# Side-chain swaps in a minibinder for a Cytophagales HMA domain

The target is an HMA domain-containing protein from Cytophagales.

Target sequence: MDKQIKFKTNVKCGACVAGITPAMDNLKAKHWEVDLTSPDRILTVQGEIKPEEIKAALDRSGYKGESI

Starting binder: SEEEEGRRLLRRLIRILRSLPRELRREIKRRLRRLAESEDIRDAFPDFIADVEKLFLRLGVDPSEFFDAFFKLRQIFRDDERSFRRFLRRLVRN

All structures here are computer models, and all binding effects are predicted from them rather than measured.

## F45Q

Is predicted binding worse or better with F45Q? Neither, so the starting binder remains the baseline. In binder helix 3, glutamine lies against target G62 and Y63 as phenylalanine does, and adds a hydrogen bond to the target's S61 backbone. Packing lost at binder E53 and R74 may offset that gain.

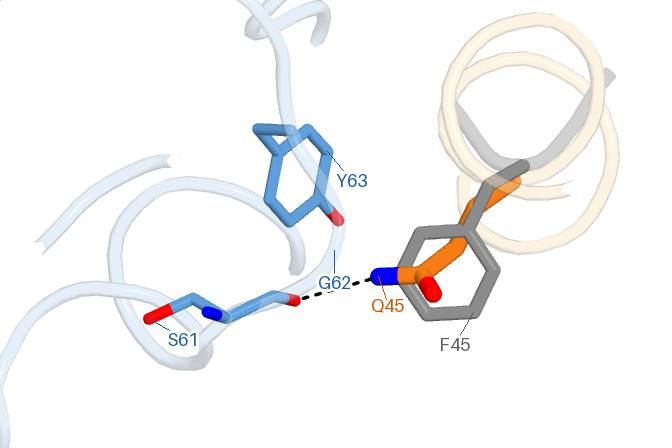
F45Q beside target S61, G62 and Y63, with the old side chain gray, the new one orange and target residues blue. Dashes in these pictures mark polar contacts in a single prediction; the discussion ignores those that don't recur across predictions.

## Q75V

Is Q75V neutral for predicted binding? No, it is beneficial, and this mutant becomes the baseline. Glutamine in binder helix 4 only grazes target R60, whereas valine rests against it, probably suiting the arginine's hydrocarbon stem. Binder F45 meanwhile loses touch with target G62.

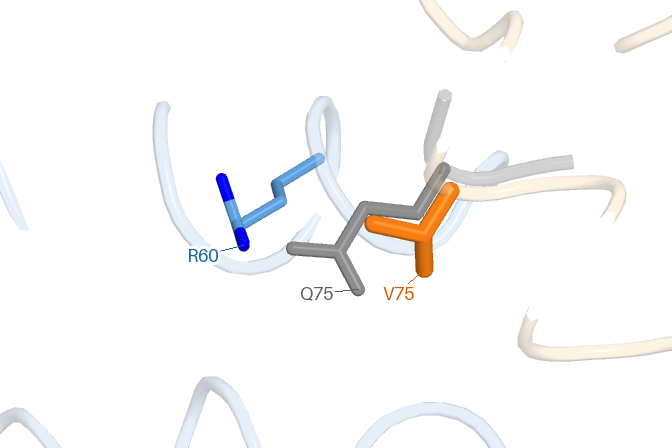
Q75V beside target R60.

## I49A

With I49A, would the modelled binder hold on more firmly? No, less firmly, so I49 stays. Isoleucine in helix 3 presses against target A15 and C16, which alanine scarcely reaches. The salt bridge from binder D40 to target K64 also disappears, and either loss could contribute.

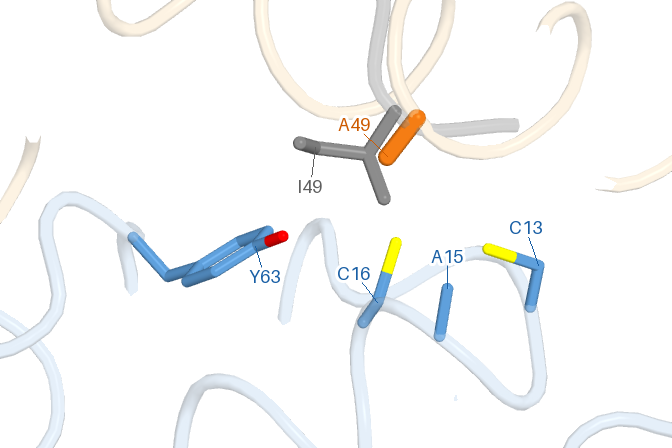
I49A beside target C13, A15, C16 and Y63.

## A50V

Does A50V make predicted binding worse or better? Much worse, and it is dropped. Alanine in helix 3 touches target K12 and C13; valine keeps only C13, while binder P46 picks up K12. So small a shift hardly explains the loss, but valine's branching next to the backbone may fit this helical site poorly.

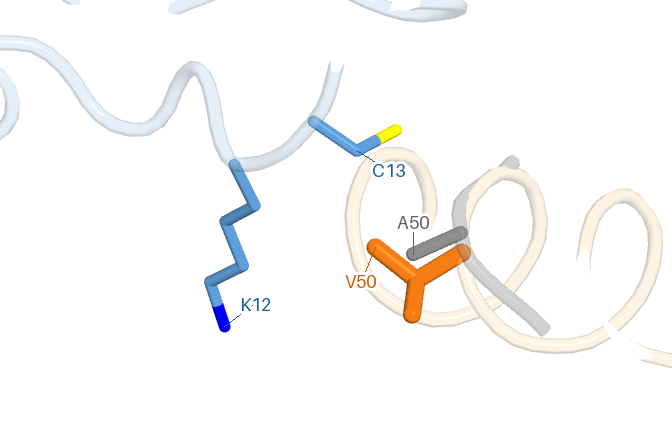
A50V beside target K12 and C13.

## R42H

Is R42H a neutral swap in the model? No, it is detrimental, and R42 stays. Histidine in helix 3 keeps the backbone hydrogen bond to target N10 and the packing on target K64, but loses the salt bridge to target D59 and contact with G62. That bridge apparently outweighs the arginine's proximity to the target's positive K55.

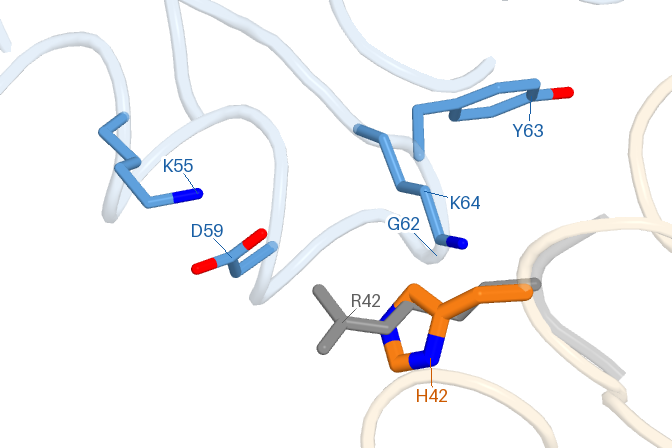
R42H beside target K55, D59, G62, Y63 and K64.

## F67E

Would F67E give a firmer predicted hold? No, a far weaker one, and it is discarded. Phenylalanine in helix 4 covers target A15, while the mutant has no reliably modelled binding position. A charged carboxylate is probably a poor partner for that methyl group.

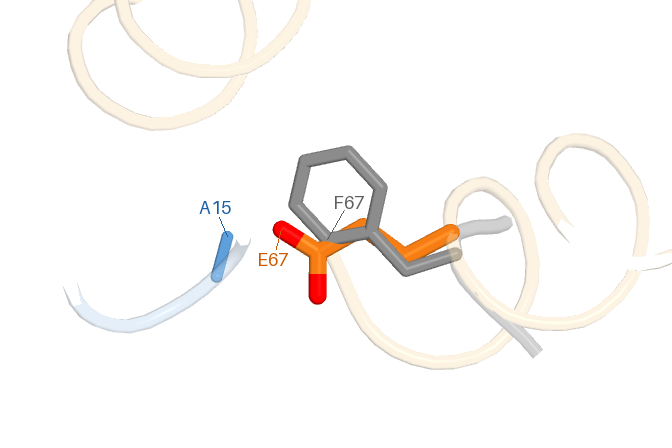
F67E beside target A15.

## E53R

Is binding expected to be worse or better with E53R? Much worse, so E53 stays. This helix 3 glutamate sits against target A15 and, in the starting model, hydrogen-bonds to its backbone. With arginine, the binder cannot be placed with confidence. The site plausibly needs an acceptor for a backbone NH, which arginine's side chain cannot supply.

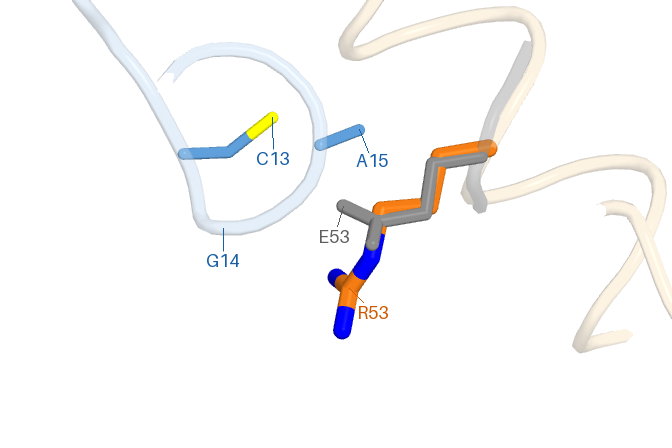
E53R beside target C13, G14 and A15.

## D47P

Is D47P neutral as far as predicted binding goes? No, it is harmful and is not kept. Aspartate in helix 3 forms a salt bridge with target K12, whereas proline merely touches the lysine. The missing charge is a likely cause, and a second proline after binder P46 may also strain the helix.

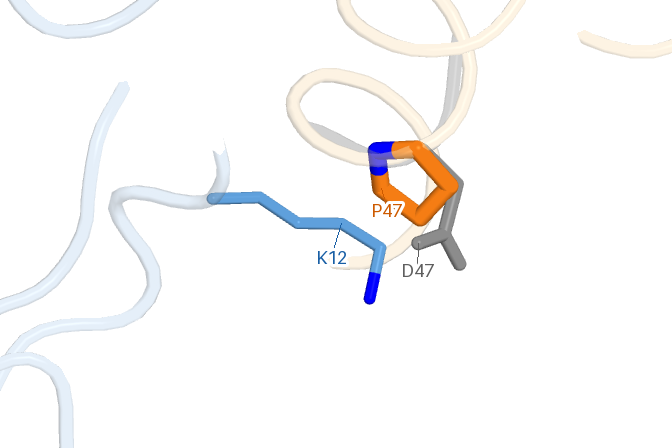
D47P beside target K12.

## F45Q with V75 present

Would F45Q now tighten the predicted hold? Yes, and the mutant becomes the baseline. Here phenylalanine packs only on target Y63; glutamine also reaches target G62 and hydrogen-bonds to the S61 backbone. Binder P46 gains contact with target K12, and binder F71 with target Y63. The earlier neutral result lacked V75, so the benefit seems to depend on context.

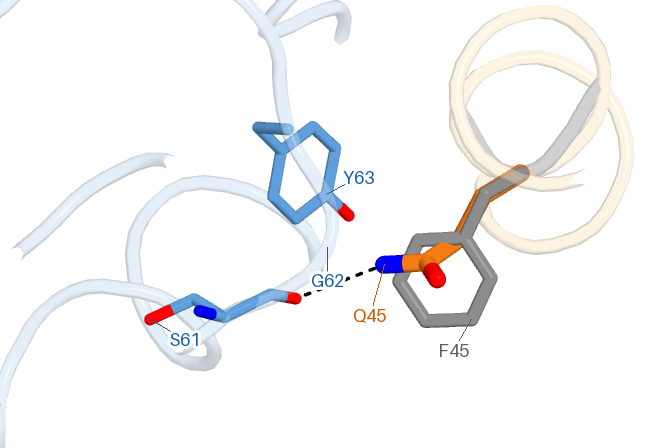
F45Q beside target S61, G62 and Y63.

## I49A with Q45 present

Is predicted binding worse or better with I49A on this baseline? Better, and A49 is carried forward. Alanine again gives up close packing on target A15 and C16, but this time binder F71 gains contact with A15 and the D40 salt bridge survives. With Q45 in place, the smaller residue may let the ring of F71 settle closer.

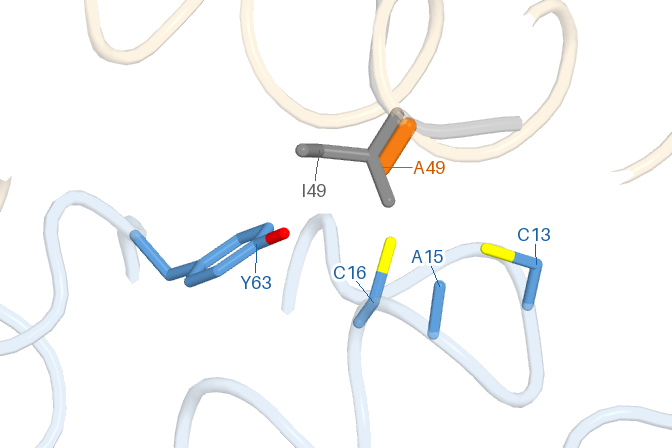
I49A beside target C13, A15, C16 and Y63.

## F71G

Is F71G neutral in the predictions? No, it is severely detrimental, and F71 stays. The helix 4 ring spans target A15, G19 and Y63, while glycine makes no lasting contact. Removing the side chain probably leaves a nonpolar patch uncovered and may loosen the helix.

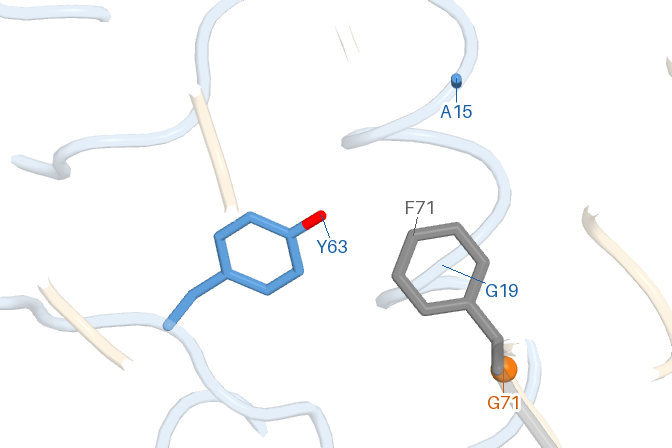
F71G beside target A15, G19 and Y63.

## F67Y

Would the modelled binder grip more firmly with F67Y? No, far less firmly, so the swap is dropped. Tyrosine still lies on target A15, though binder E53 stops packing there. The contacts do not account for so large a loss, but together with F67E it suggests that this site dislikes polar groups.

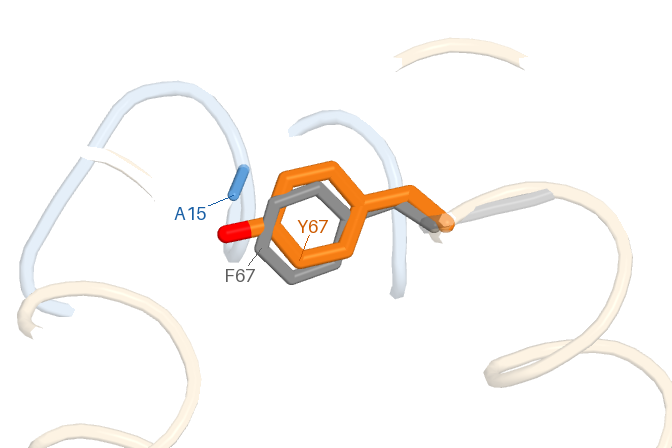
F67Y beside target A15.

## Q45I

Does predicted binding get worse or better with Q45I? Much worse, and Q45 stays. Glutamine's hydrogen bond to the target S61 backbone and its packing on G62 and Y63 give way to a complex with no dependable arrangement. Phenylalanine also lacks that bond yet is tolerated, so isoleucine's branched shape may be part of the trouble.

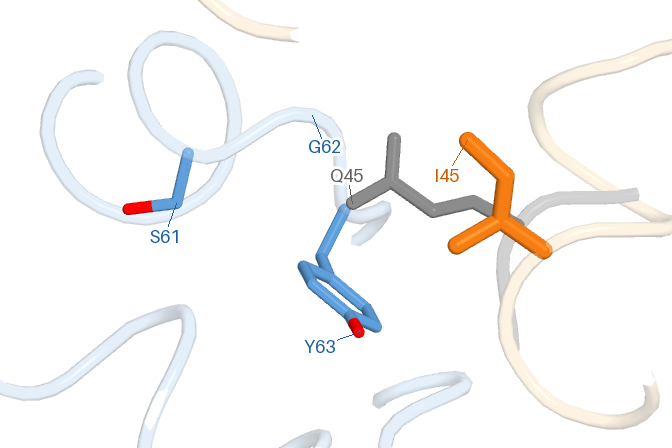
Q45I beside target S61, G62 and Y63.

## A50L

Is A50L neutral for computed binding? Yes, and the baseline keeps alanine. Both side chains touch target K12 and C13. Leucine is larger than valine but branches farther from the backbone, which suggests that shape matters more than size here, although the two are tested on different baselines.

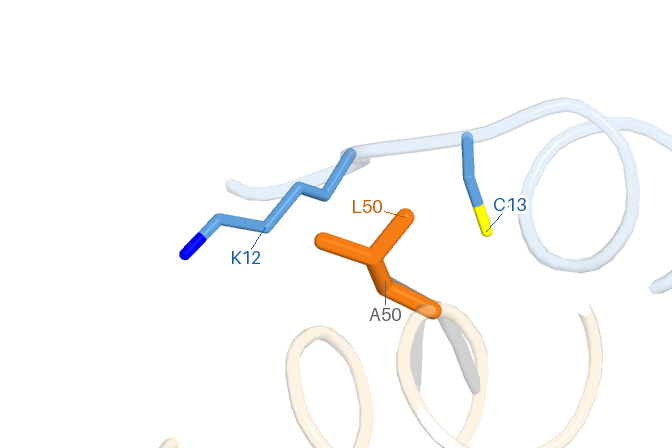
A50L beside target K12 and C13.

## F71A

Would F71A strengthen the predicted hold? No, it weakens it and is not adopted. Alanine still touches target G19 but cannot reach A15 or Y63, and binder A50 loses target K12. The penalty is milder than with glycine, consistent with a methyl group preserving a little packing and helix stability.

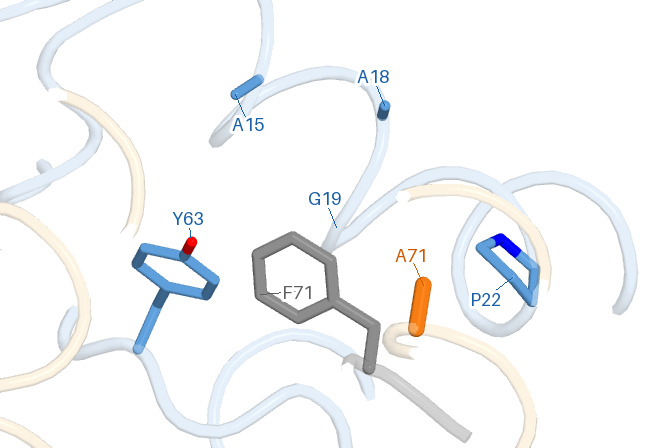
F71A beside target A15, A18, G19, P22 and Y63.

## R78H

Is the binding prediction worse or better with R78H? Better, and this mutant becomes the baseline. The arginine, in a binder loop, packs on target R60, bringing positive charges together. Largely uncharged histidine keeps the packing and presumably relieves the repulsion. Binder R74 also regains contact with target G62.

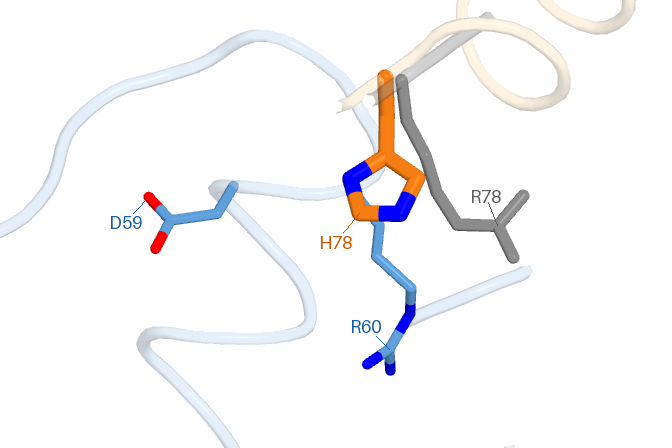
R78H beside target D59 and R60.

## E2D

Is E2D neutral for predicted binding? Yes, and the baseline is unchanged. At this position in binder helix 1, neither acidic side chain makes lasting contact with the target.

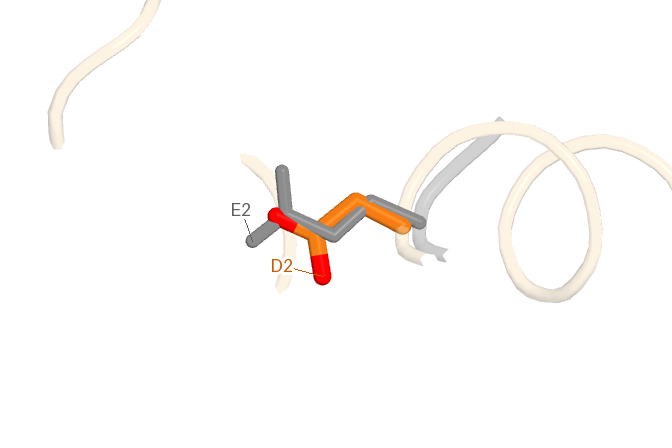
E2D, with no target residue close enough to be drawn.

## V61I

With V61I, would the predicted hold be firmer? No, about as firm as before, so V61 stays. Neither valine nor isoleucine in this binder loop engages the target steadily, leaving the extra carbon little to contribute.

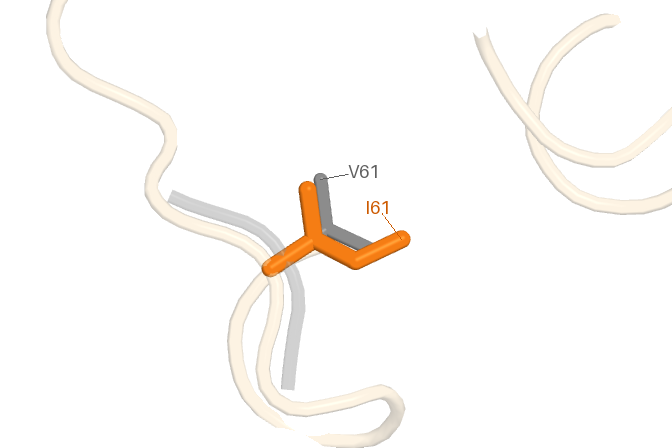
V61I, with no target residue close enough to be drawn.

## F71G with H78 present

Is predicted binding worse or better with F71G on this baseline? Much worse again, and F71 is retained. Glycine forfeits the ring's contacts with target A15, G19 and Y63, and H78 evidently cannot compensate.

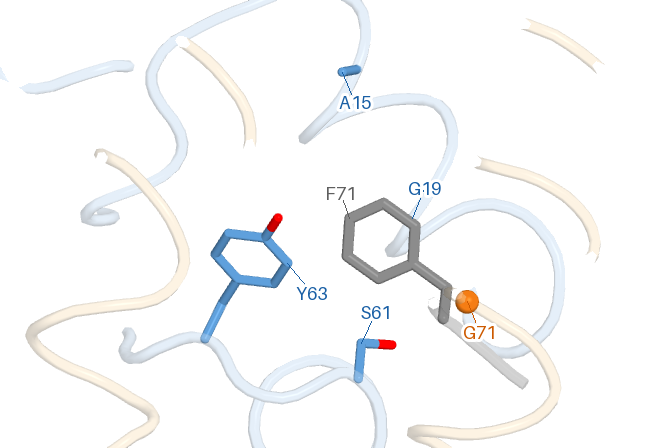
F71G beside target A15, G19, S61 and Y63.

## What this target wants from a binder

The best design carries F45Q+I49A+Q75V+R78H. Its interface is modelled with confidence, and its predicted binding is far better than the starting binder's.

Final binder: SEEEEGRRLLRRLIRILRSLPRELRREIKRRLRRLAESEDIRDAQPDFAADVEKLFLRLGVDPSEFFDAFFKLRVIFHDDERSFRRFLRRLVRN

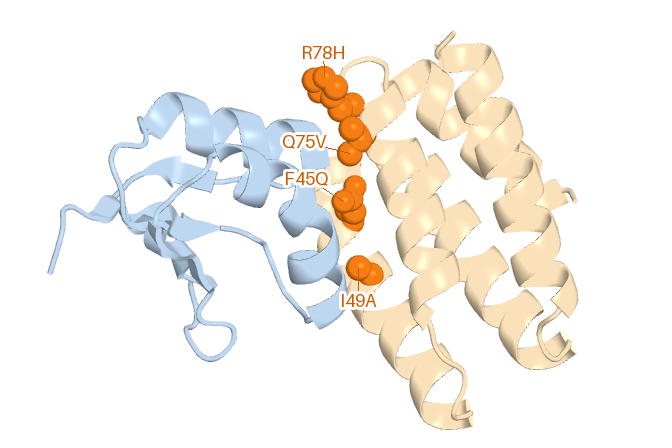
The whole final complex, with the target pale blue, the binder pale orange and side chains that differ from the start as orange spheres.

The predictions favor nonpolar rings over the target's small helical residues: binder F67 on A15, and binder F71 across A15, G19 and Y63. Around them, they favor complementary polar groups, with binder R42 facing target D59, D47 facing target K12, and E53 and Q45 meeting the target backbone at A15 and S61. Binder D40 and D43 also pair with target K64, and binder P46 packs on target N10, K12 and Y63, though none is swapped to test its worth.

Near target R60, the models prefer valine at binder position 75 and histidine at 78. Alanine or leucine suits position 50. Context matters too, since Q45 helps only once V75 is present, and A49 only once Q45 joins it.

The predictions argue against shrinking binder F71, adding polarity at 67, reversing the charge at 53, or giving up the salt bridges at 42 and 47. They also disfavor branching next to the backbone at 45 and 50, and an arginine at 78 facing the target's R60.